Student: The target is a thioredoxin family protein from Bacillaceae: MEIINDEKELSSMIKCDSRFIYFFTPMCGTCKLAHHFLTIVERLEMIPTIYTVDLNYVKSFADKWQIKSVPCLVYVHNGEVINKLYRFESVTNVYQFIENER

The starting minibinder is: QSKRRRIIIMILRILEENSKDPESFLDSFAESKGLSEFVQIALDLAEAYRRGDEEAAEEAKRRLREFLSPKDQELVDRIVEAAKEVARQ

The predicted pose of the binder on its target:
């Protein structure tokens, strides 16, 4: 997983291709577990790079993409939000979301 | 492929159901044993059952027992059943 905490860099990176963007905040009690689920999924098979973003550094995206809470995994294609995952219930449901979108 | 995806889902559920702290168990397992190798063993087992290759099935089971720690050996039977289920599809 790669870290992006710069709004200009994030805006530039999402303009082309398909991306998985994981939003969190340091004060989020469930975000540590969600992050662990993502690291496990990455080890199961080759998946697209997941970009990890502290939402506090990119607050404009909270409004723009209607990010209602964290943790949130967003699939974006050519700058458009395609789908979002808020419920990180298990490694299985996270794996299914990534495989269904990619 | 759809068989690989199905075996992964079944394996993940088995691991999650058989641990008191499944998230910590899966994370530790992924770190130390190469989770992708584990998935490949299960897939080899499913393929052996699909084609009726008894010798390949026994070899894959042996690899599975060697891969799993002594305390996780009870999972072998569950993984074998999952592989047979995938093989029927």
């Amino acid at each position: 997983m790669e870290i992006i905490n710069d709004e200009k860099e994030l805006s530039s990176m999402i303009k082309c291709d398909s991306r998985f963007i994981y939003f969190f905040t340091p004060m989020c009690g469930t975000c540590k577990l969600a992050h662990h689920f993502l690291t496990i999924v990455e080890r199961l098979e080759m998946i697209p790079t997941i970009y990890t973003v502290d939402l506090n550094y990119v607050k404009s995206f909270a409004d723009k993409w209607q990010i209602k809470s964290v943790p949130c995994l967003v699939y974006v294609h050519n700058g458009e939000v395609i789908n979002k995952l808020y419920r990180f219930e298990s490694v299985t449901n996270v794996y299914q979301f990534i495989e269904n979108e990619r | 492929q759809s068989k690989r995806r199905r075996i992964i889902i079944m394996i993940l559920r088995i691991l999650e159901e058989n641990s008191k702290d499944p998230e910590s168990f899966l994370d530790s397992f992924a770190e130390s044993k190469g989770l992708s190798e584990f998935v490949q063993i299960a897939l080899d087992l499913a393929e052996a059952y699909r084609r009726g290759d008894e010798e390949a099935a026994e070899e894959a089971k042996r690899r599975l027992r060697e891969f799993l720690s002594p305390k996780d050996q009870e999972l072998v039977d569950r993984i074998v059943e999952a592989a047979k289920e995938v093989a029927r599809q």

Tutor: All structures and binding changes here are computational predictions, not measurements.

Student: The binder's Leu12 rests against the target's Leu44, Val91 and Tyr95, and its Glu16 hydrogen-bonds to Thr92 and the backbone of Val91 and Thr92. Does L12W+E16T help or harm predicted binding?

Tutor: It harms it. The binder shifts, Trp12 trades Tyr95 for Ile40, and Thr16 makes no lasting contact. The ring may be too bulky, or threonine too short.

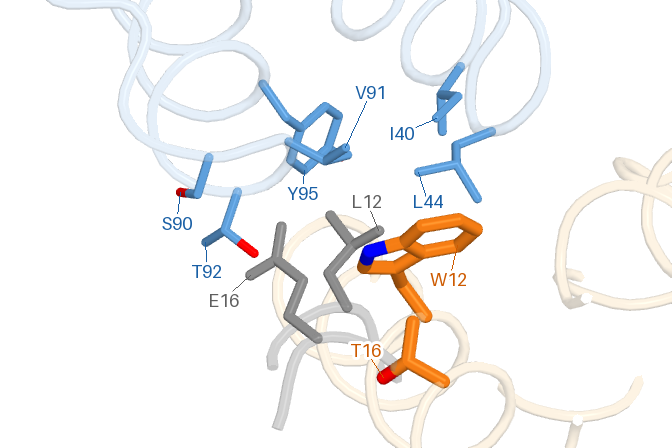
L12W+E16T near target Ile40, Leu44, Val91, Thr92 and Tyr95, with old side chains gray, new ones orange and target residues blue. Only one of the repeated predictions is pictured each time, with dashes for its possible hydrogen bonds; a bond that most other predictions lack is treated as absent in the text.

Student: Would L12K+A30L bind differently from the running best, still the starting design? Besides Leu12, it changes Ala30, whose backbone hydrogen-bonds to the target's Arg43.

Tutor: Yes, far more weakly by prediction, with no reliable placement on the target. Burying lysine's charge among hydrophobic residues is a plausible cause, though Leu30 could contribute.

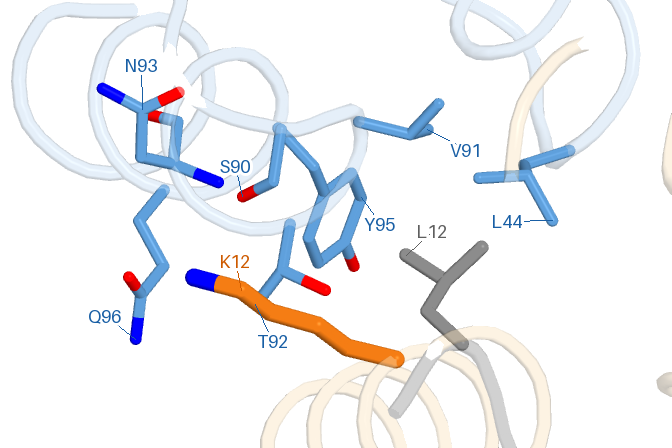
L12K overlaid on the earlier pose, near target Leu44, Val91 and Tyr95.

Student: Does L12W alone, at that same hydrophobic contact, weaken or strengthen the grip?

Tutor: It weakens the predicted grip and leaves the pose uncertain. A larger hydrophobic side chain apparently fits this patch less well than leucine.

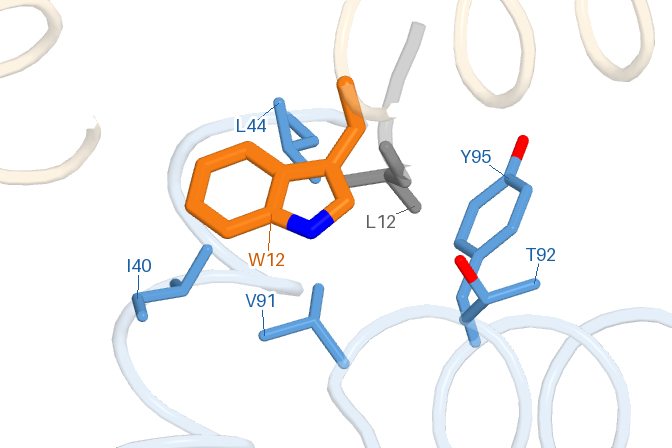
L12W near target Ile40, Leu44, Val91 and Tyr95.

Student: L12A+R13L+E16Q changes Leu12 and Glu16 again, plus Arg13, which grazes the target's Thr92 and Gln96. Help or harm?

Tutor: Considerable predicted harm, and no dependable pose. Alanine probably leaves a cavity and glutamine removes the charge that strengthens Glu16's hydrogen bonds, but the mutations can't be separated.

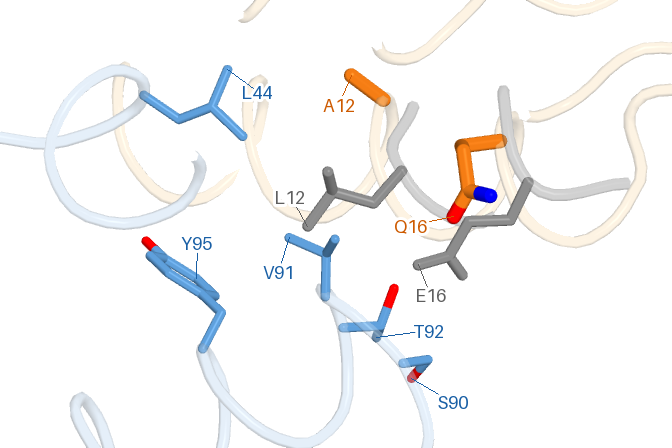
L12A and E16Q near target Leu44, Val91, Thr92 and Tyr95.

Student: Would E16A+A30W, at the hydrogen bonds to the target's Val91, Thr92 and Arg43, change binding?

Tutor: Yes, it is expected to be much weaker, and the binder finds no convincing position. Alanine's side chain cannot hydrogen-bond, and tryptophan may crowd Arg43.

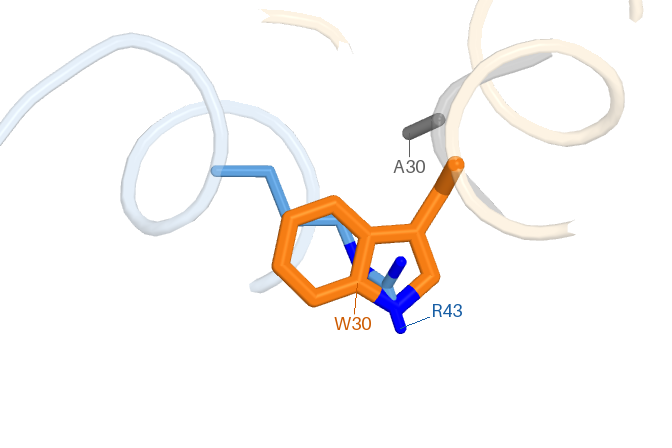
A30W overlaid on the earlier pose, beside target Arg43.

Student: Arg5 lies against the target's Glu99, Ile9 against Tyr95 and Gln96, and Leu35 against Leu44. Does R5A+I9L+L35M loosen or tighten the grip?

Tutor: Neither, in the prediction. All three keep their partners, while Glu16 swaps its bond to the Val91 backbone for one to the target's Ser90. Similar hydrophobic residues seem acceptable at 9 and 35. The starting design stays.

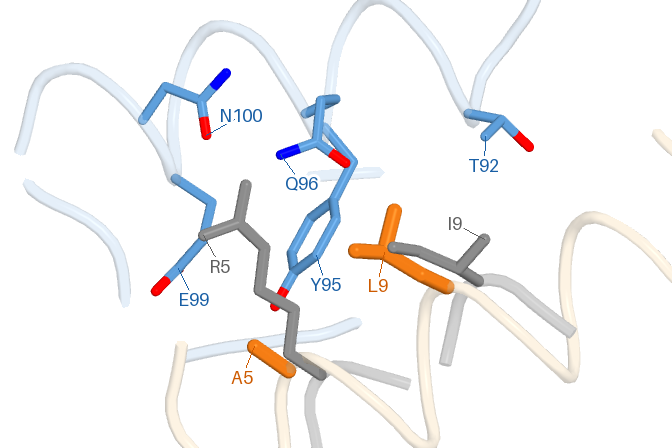
R5A and I9L near target Tyr95, Gln96 and Glu99.

Student: Glu23, in the binder's second helix, touches the target's Phe37. Does E23Y help or harm?

Tutor: It helps predicted binding and becomes the running best. Tyr23 keeps Phe37 and adds the target's Val91. An uncharged residue may suit these nonpolar neighbours better than glutamate.

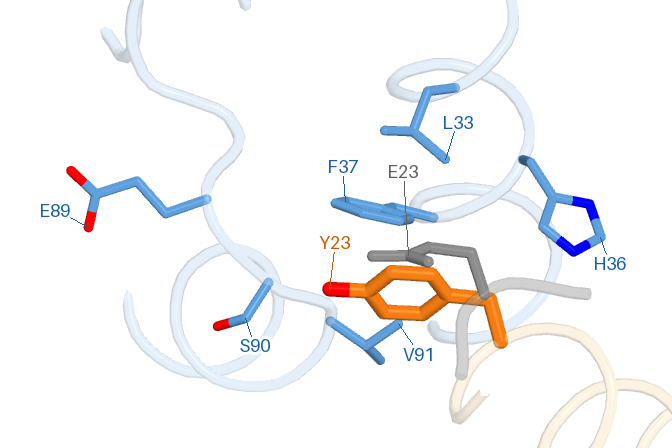
E23Y near target His36, Phe37 and Val91.

Student: Would I9S+E16A+E31R bind differently from that? Ile9 meets the target's Tyr95 and Gln96, Glu16 bonds to Val91 and Thr92, and Glu31 brushes Arg43.

Tutor: Yes, far more weakly as modelled, without a trustworthy pose. It removes a hydrophobic side chain and a hydrogen-bonding one, and puts a positive charge near Arg43. Any of these could matter.

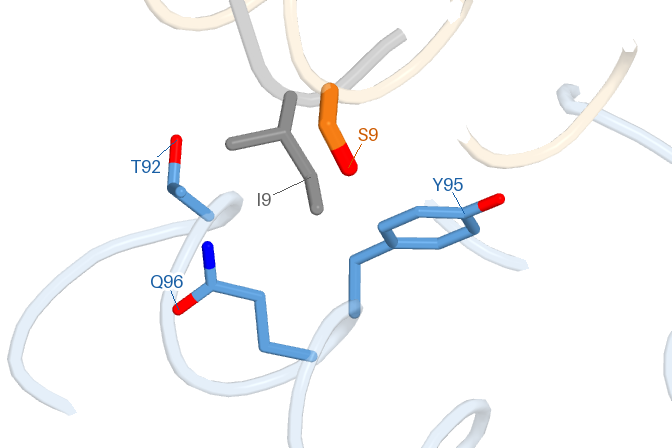
I9S near target Thr92, Tyr95 and Gln96.

Student: Does Q1M+E31N+L35F weaken or strengthen the grip? Gln1 has no regular partner, Glu31 skims the target's Arg43, and Leu35 touches Leu44.

Tutor: It strengthens the computed grip, so all three carry forward. Met1 and Asn31 make no lasting contact, and Phe35 stays on Leu44. Elsewhere, Tyr23 gains the target's Ile40, Asp27 forms a salt bridge with Arg43, and Ile8 loses Leu44. Phenylalanine may cover Leu44 better, or removing Glu31 may free Arg43 for Asp27; neither is isolated.

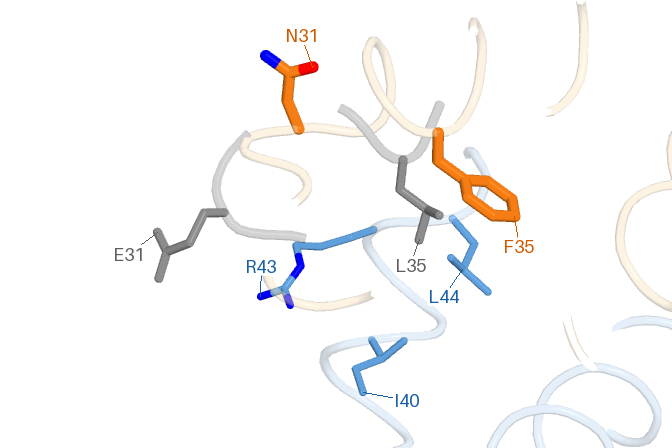
L35F and E31N near target Ile40, Arg43 and Leu44.

Student: Arg5 now has a salt bridge to the target's Glu99, while Ser69 has no stable contact. Does R5A+S69A help or harm?

Tutor: Neither, really, by prediction. Ala5 still touches Glu99, Ala69 has no partner, and Asp27 loses a hydrogen bond to the target's His36. The Glu99 salt bridge seems to add little.

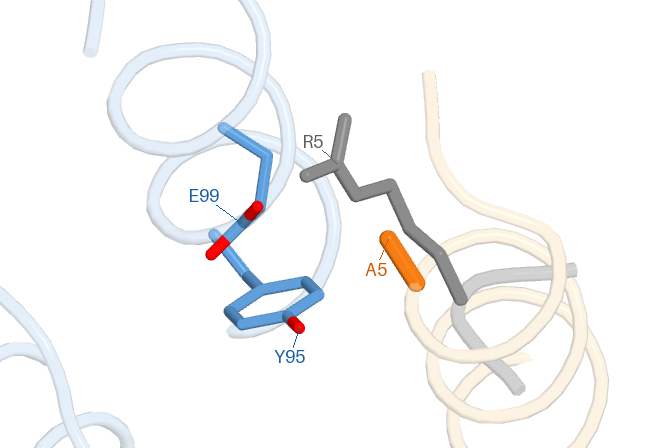
R5A near target Tyr95 and Glu99.

Student: Would I9A, against the target's Tyr95 and Gln96, bind differently?

Tutor: Yes, predicted binding is weaker. Ala9 keeps Tyr95 but loses Gln96. New hydrogen bonds, from Arg13 to the target's Thr92 and Ser36 to Glu45, apparently don't compensate for the smaller hydrophobic surface.

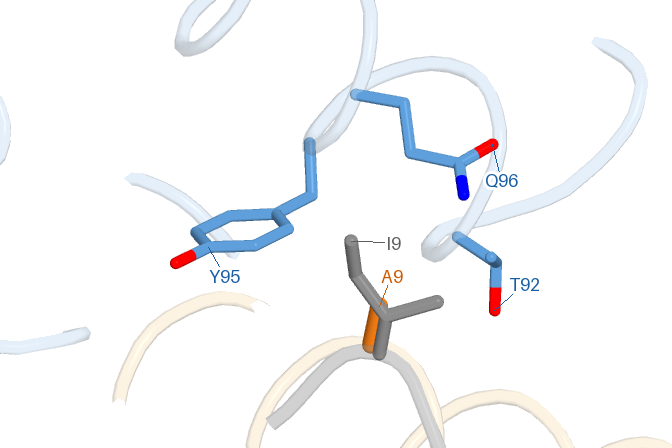
I9A near target Thr92, Tyr95 and Gln96.

Student: Does R5A alone, at the salt bridge to the target's Glu99, weaken or strengthen the grip?

Tutor: The modelled grip is essentially unchanged, so Arg5 stays. Alanine still touches Glu99. Water competes for exposed charges, which may be why the bridge is dispensable.

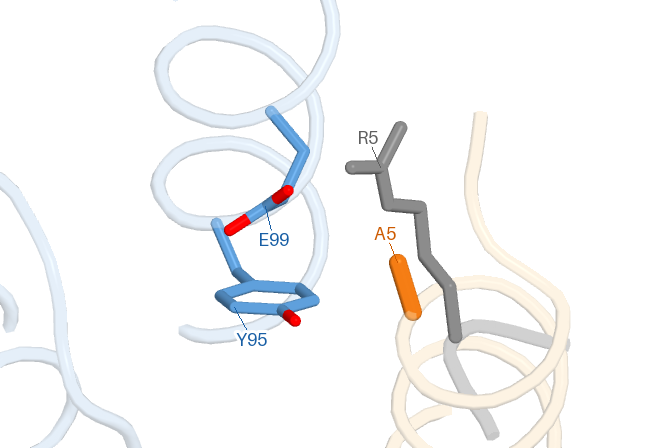
R5A beside target Tyr95 and Glu99.

Student: Ile8 contacts the target's Glu45 and Tyr95, Ile9 contacts Tyr95 and Gln96, and Phe35 covers Leu44. Does I8L+I9K+F35R help or harm?

Tutor: It harms predicted binding greatly, and no clear pose emerges. Two hydrophobic contacts become charged, which seems a likelier cause than the conservative change to Leu8.

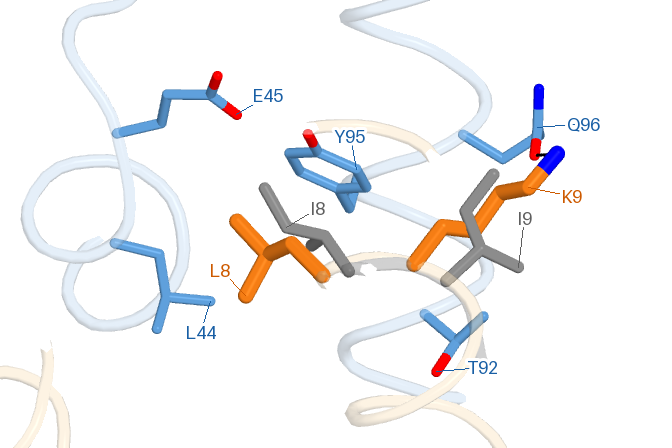
I8L and I9K near target Leu44, Glu45, Tyr95 and Gln96.

Student: Would R13H+Y23S bind differently? Arg13 only grazes the target's Thr92 and Gln96, while Tyr23 touches Phe37, Ile40 and Val91.

Tutor: Yes, more strongly in the prediction, making it the running best. His13 settles against Thr92, and Ser23 keeps only Ile40. Leu26 moves from the target's Ile40 onto Arg43, and Arg5 gains a hydrogen bond to the Glu99 backbone, while Glu16 loses its bond to Val91 and Asp27 its bond to His36. The binder may sit better overall, but this pair alone can't assign credit.

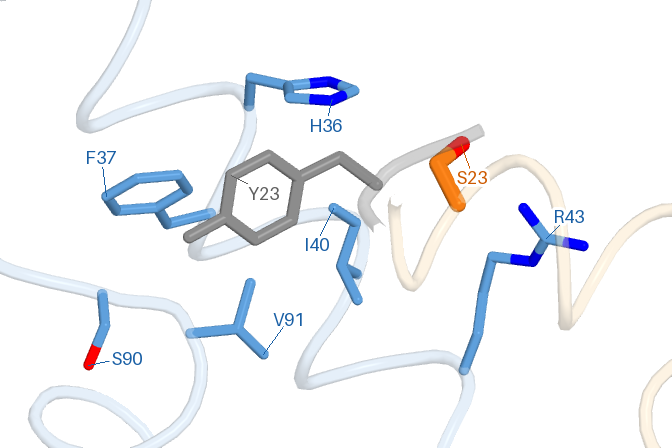
Y23S near target Phe37, Ile40, Arg43 and Val91.

Student: Does I8D+I9A, where both isoleucines meet the target's Tyr95, loosen or tighten the grip?

Tutor: It loosens the predicted grip sharply, leaving no credible pose. Ala9 was already unfavorable, and Asp8 probably adds repulsion from the target's Glu45 while removing more hydrophobic surface.

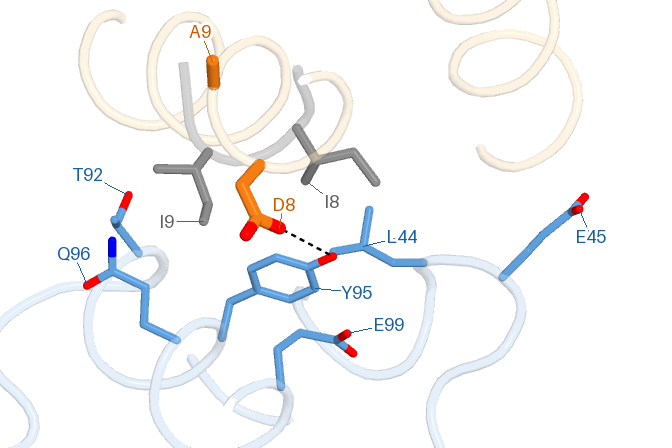
I8D and I9A near target Leu44, Glu45, Tyr95 and Gln96.

Student: Arg5 bonds to the target's Glu99, Leu26 lies against Arg43 and Leu44 with a backbone hydrogen bond to Arg43, and Ala30 now has no consistent partner. Does R5A+L26I+A30L help or harm?

Tutor: It harms computed binding. Ala5 still touches Glu99, but Ile26 moves to the target's Val91, and Leu30 takes over against Arg43 and Leu44. Since R5A was neutral earlier, the rearrangement around 26 and 30 is the likelier cause.

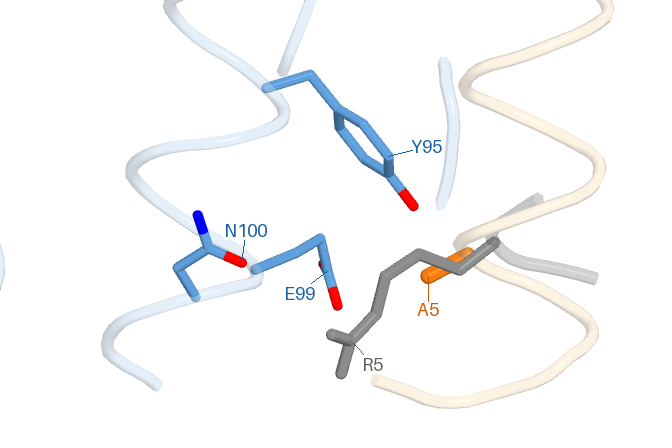
R5A near target Tyr95, Glu99 and Asn100.

Student: Ser23 touches only the target's Ile40. Would S23Y bind differently from the running best?

Tutor: Yes, more weakly by prediction. Tyr23 regains Phe37 and Val91, and Glu16 recovers backbone hydrogen bonds, but Leu26 leaves Arg43 and Leu44 for Ile40. With His13 present, serine is therefore preferred, perhaps because it lets Leu26 sit against those two residues. Extra contacts need not mean a better fit.

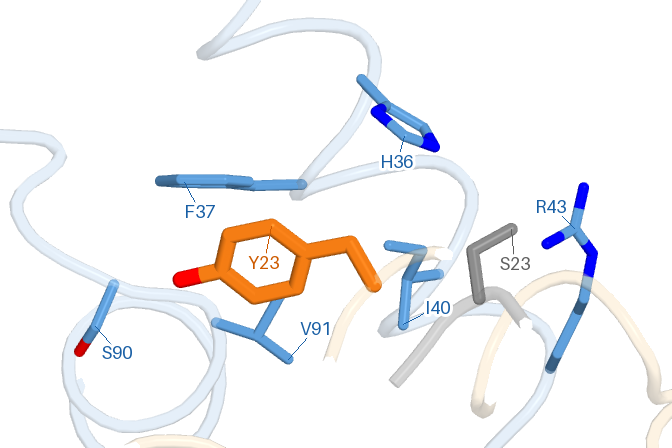
S23Y near target Phe37, Ile40, Arg43 and Val91.

Student: Glu16 hydrogen-bonds to the target's Thr92, and Leu26 rests on Arg43 and Leu44. Does E16W+L26Y weaken or strengthen the grip?

Tutor: It weakens the expected grip severely, and the placement becomes unreliable. Either ring could be too large, and tryptophan cannot accept hydrogen bonds as glutamate does.

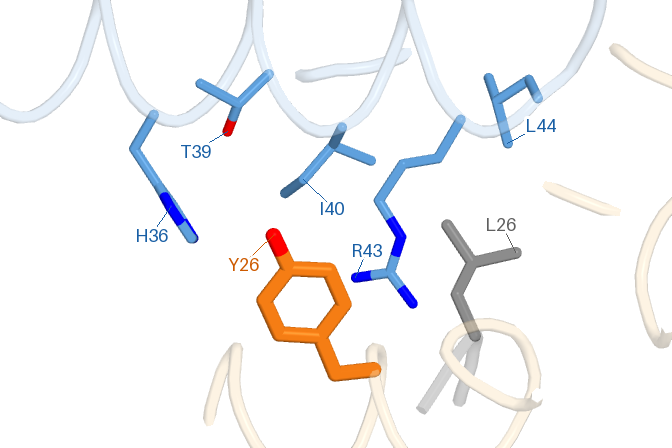
L26Y overlaid on the earlier pose, near target Ile40, Arg43 and Leu44.

Student: Arg5 reaches both the side chain and backbone of the target's Glu99. Does R5N help or harm?

Tutor: It does large predicted harm, with no well-defined pose. Lost contacts don't readily explain this, because alanine was tolerated in earlier designs. Asparagine favors helices much less than either residue, so it might unsettle the binder's first helix.

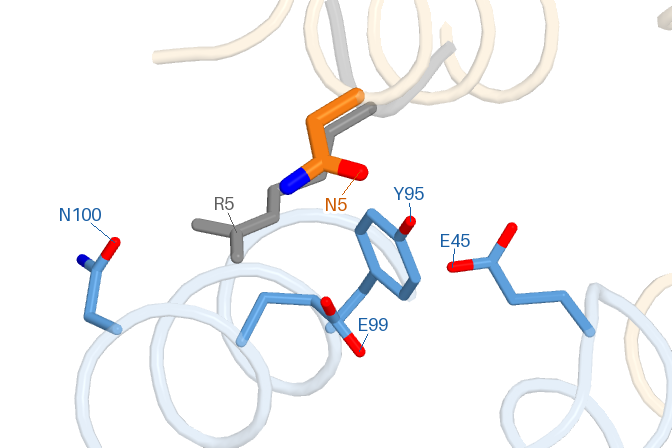
R5N overlaid on the earlier pose, near target Tyr95 and Glu99.

Student: Which design is best overall?

Tutor: The one carrying Q1M+R13H+E23S+E31N+L35F relative to the start. Its predicted binding is far better, and its interface is modelled with confidence: MSKRRRIIIMILHILEENSKDPSSFLDSFANSKGFSEFVQIALDLAEAYRRGDEEAAEEAKRRLREFLSPKDQELVDRIVEAAKEVARQ

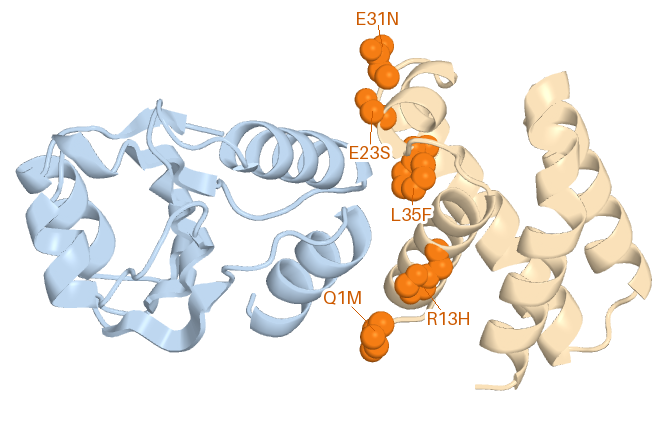
The whole final complex, with the target pale blue, the binder pale orange and side chains differing from the start as orange spheres.

Student: What does this target want from a binder?

Tutor: The predictions favor medium-sized hydrophobic residues at binder positions 8, 9 and 12, gathered around the target's Tyr95, with Leu12 also reaching Leu44 and Val91. Leu26 and Phe35 add cover over Leu44.

Around that core, they favor Glu16 hydrogen-bonding to the target's Thr92. Every variant replacing it fared worse, though all carried other mutations. His13 also touches Thr92, and position 23 does better with serine than tyrosine alongside it. The binder's Asp27 and Arg4 form salt bridges with the target's Arg43 and Glu45, but neither is tested directly. Position 5 appears to accept arginine or alanine.

The predictions disfavor tryptophan at 12, alanine at 9 and asparagine at 5. On the less direct evidence of combined mutations, they also argue against charges at 8, 9, 12 and 35, and against added bulk at 26 and 30.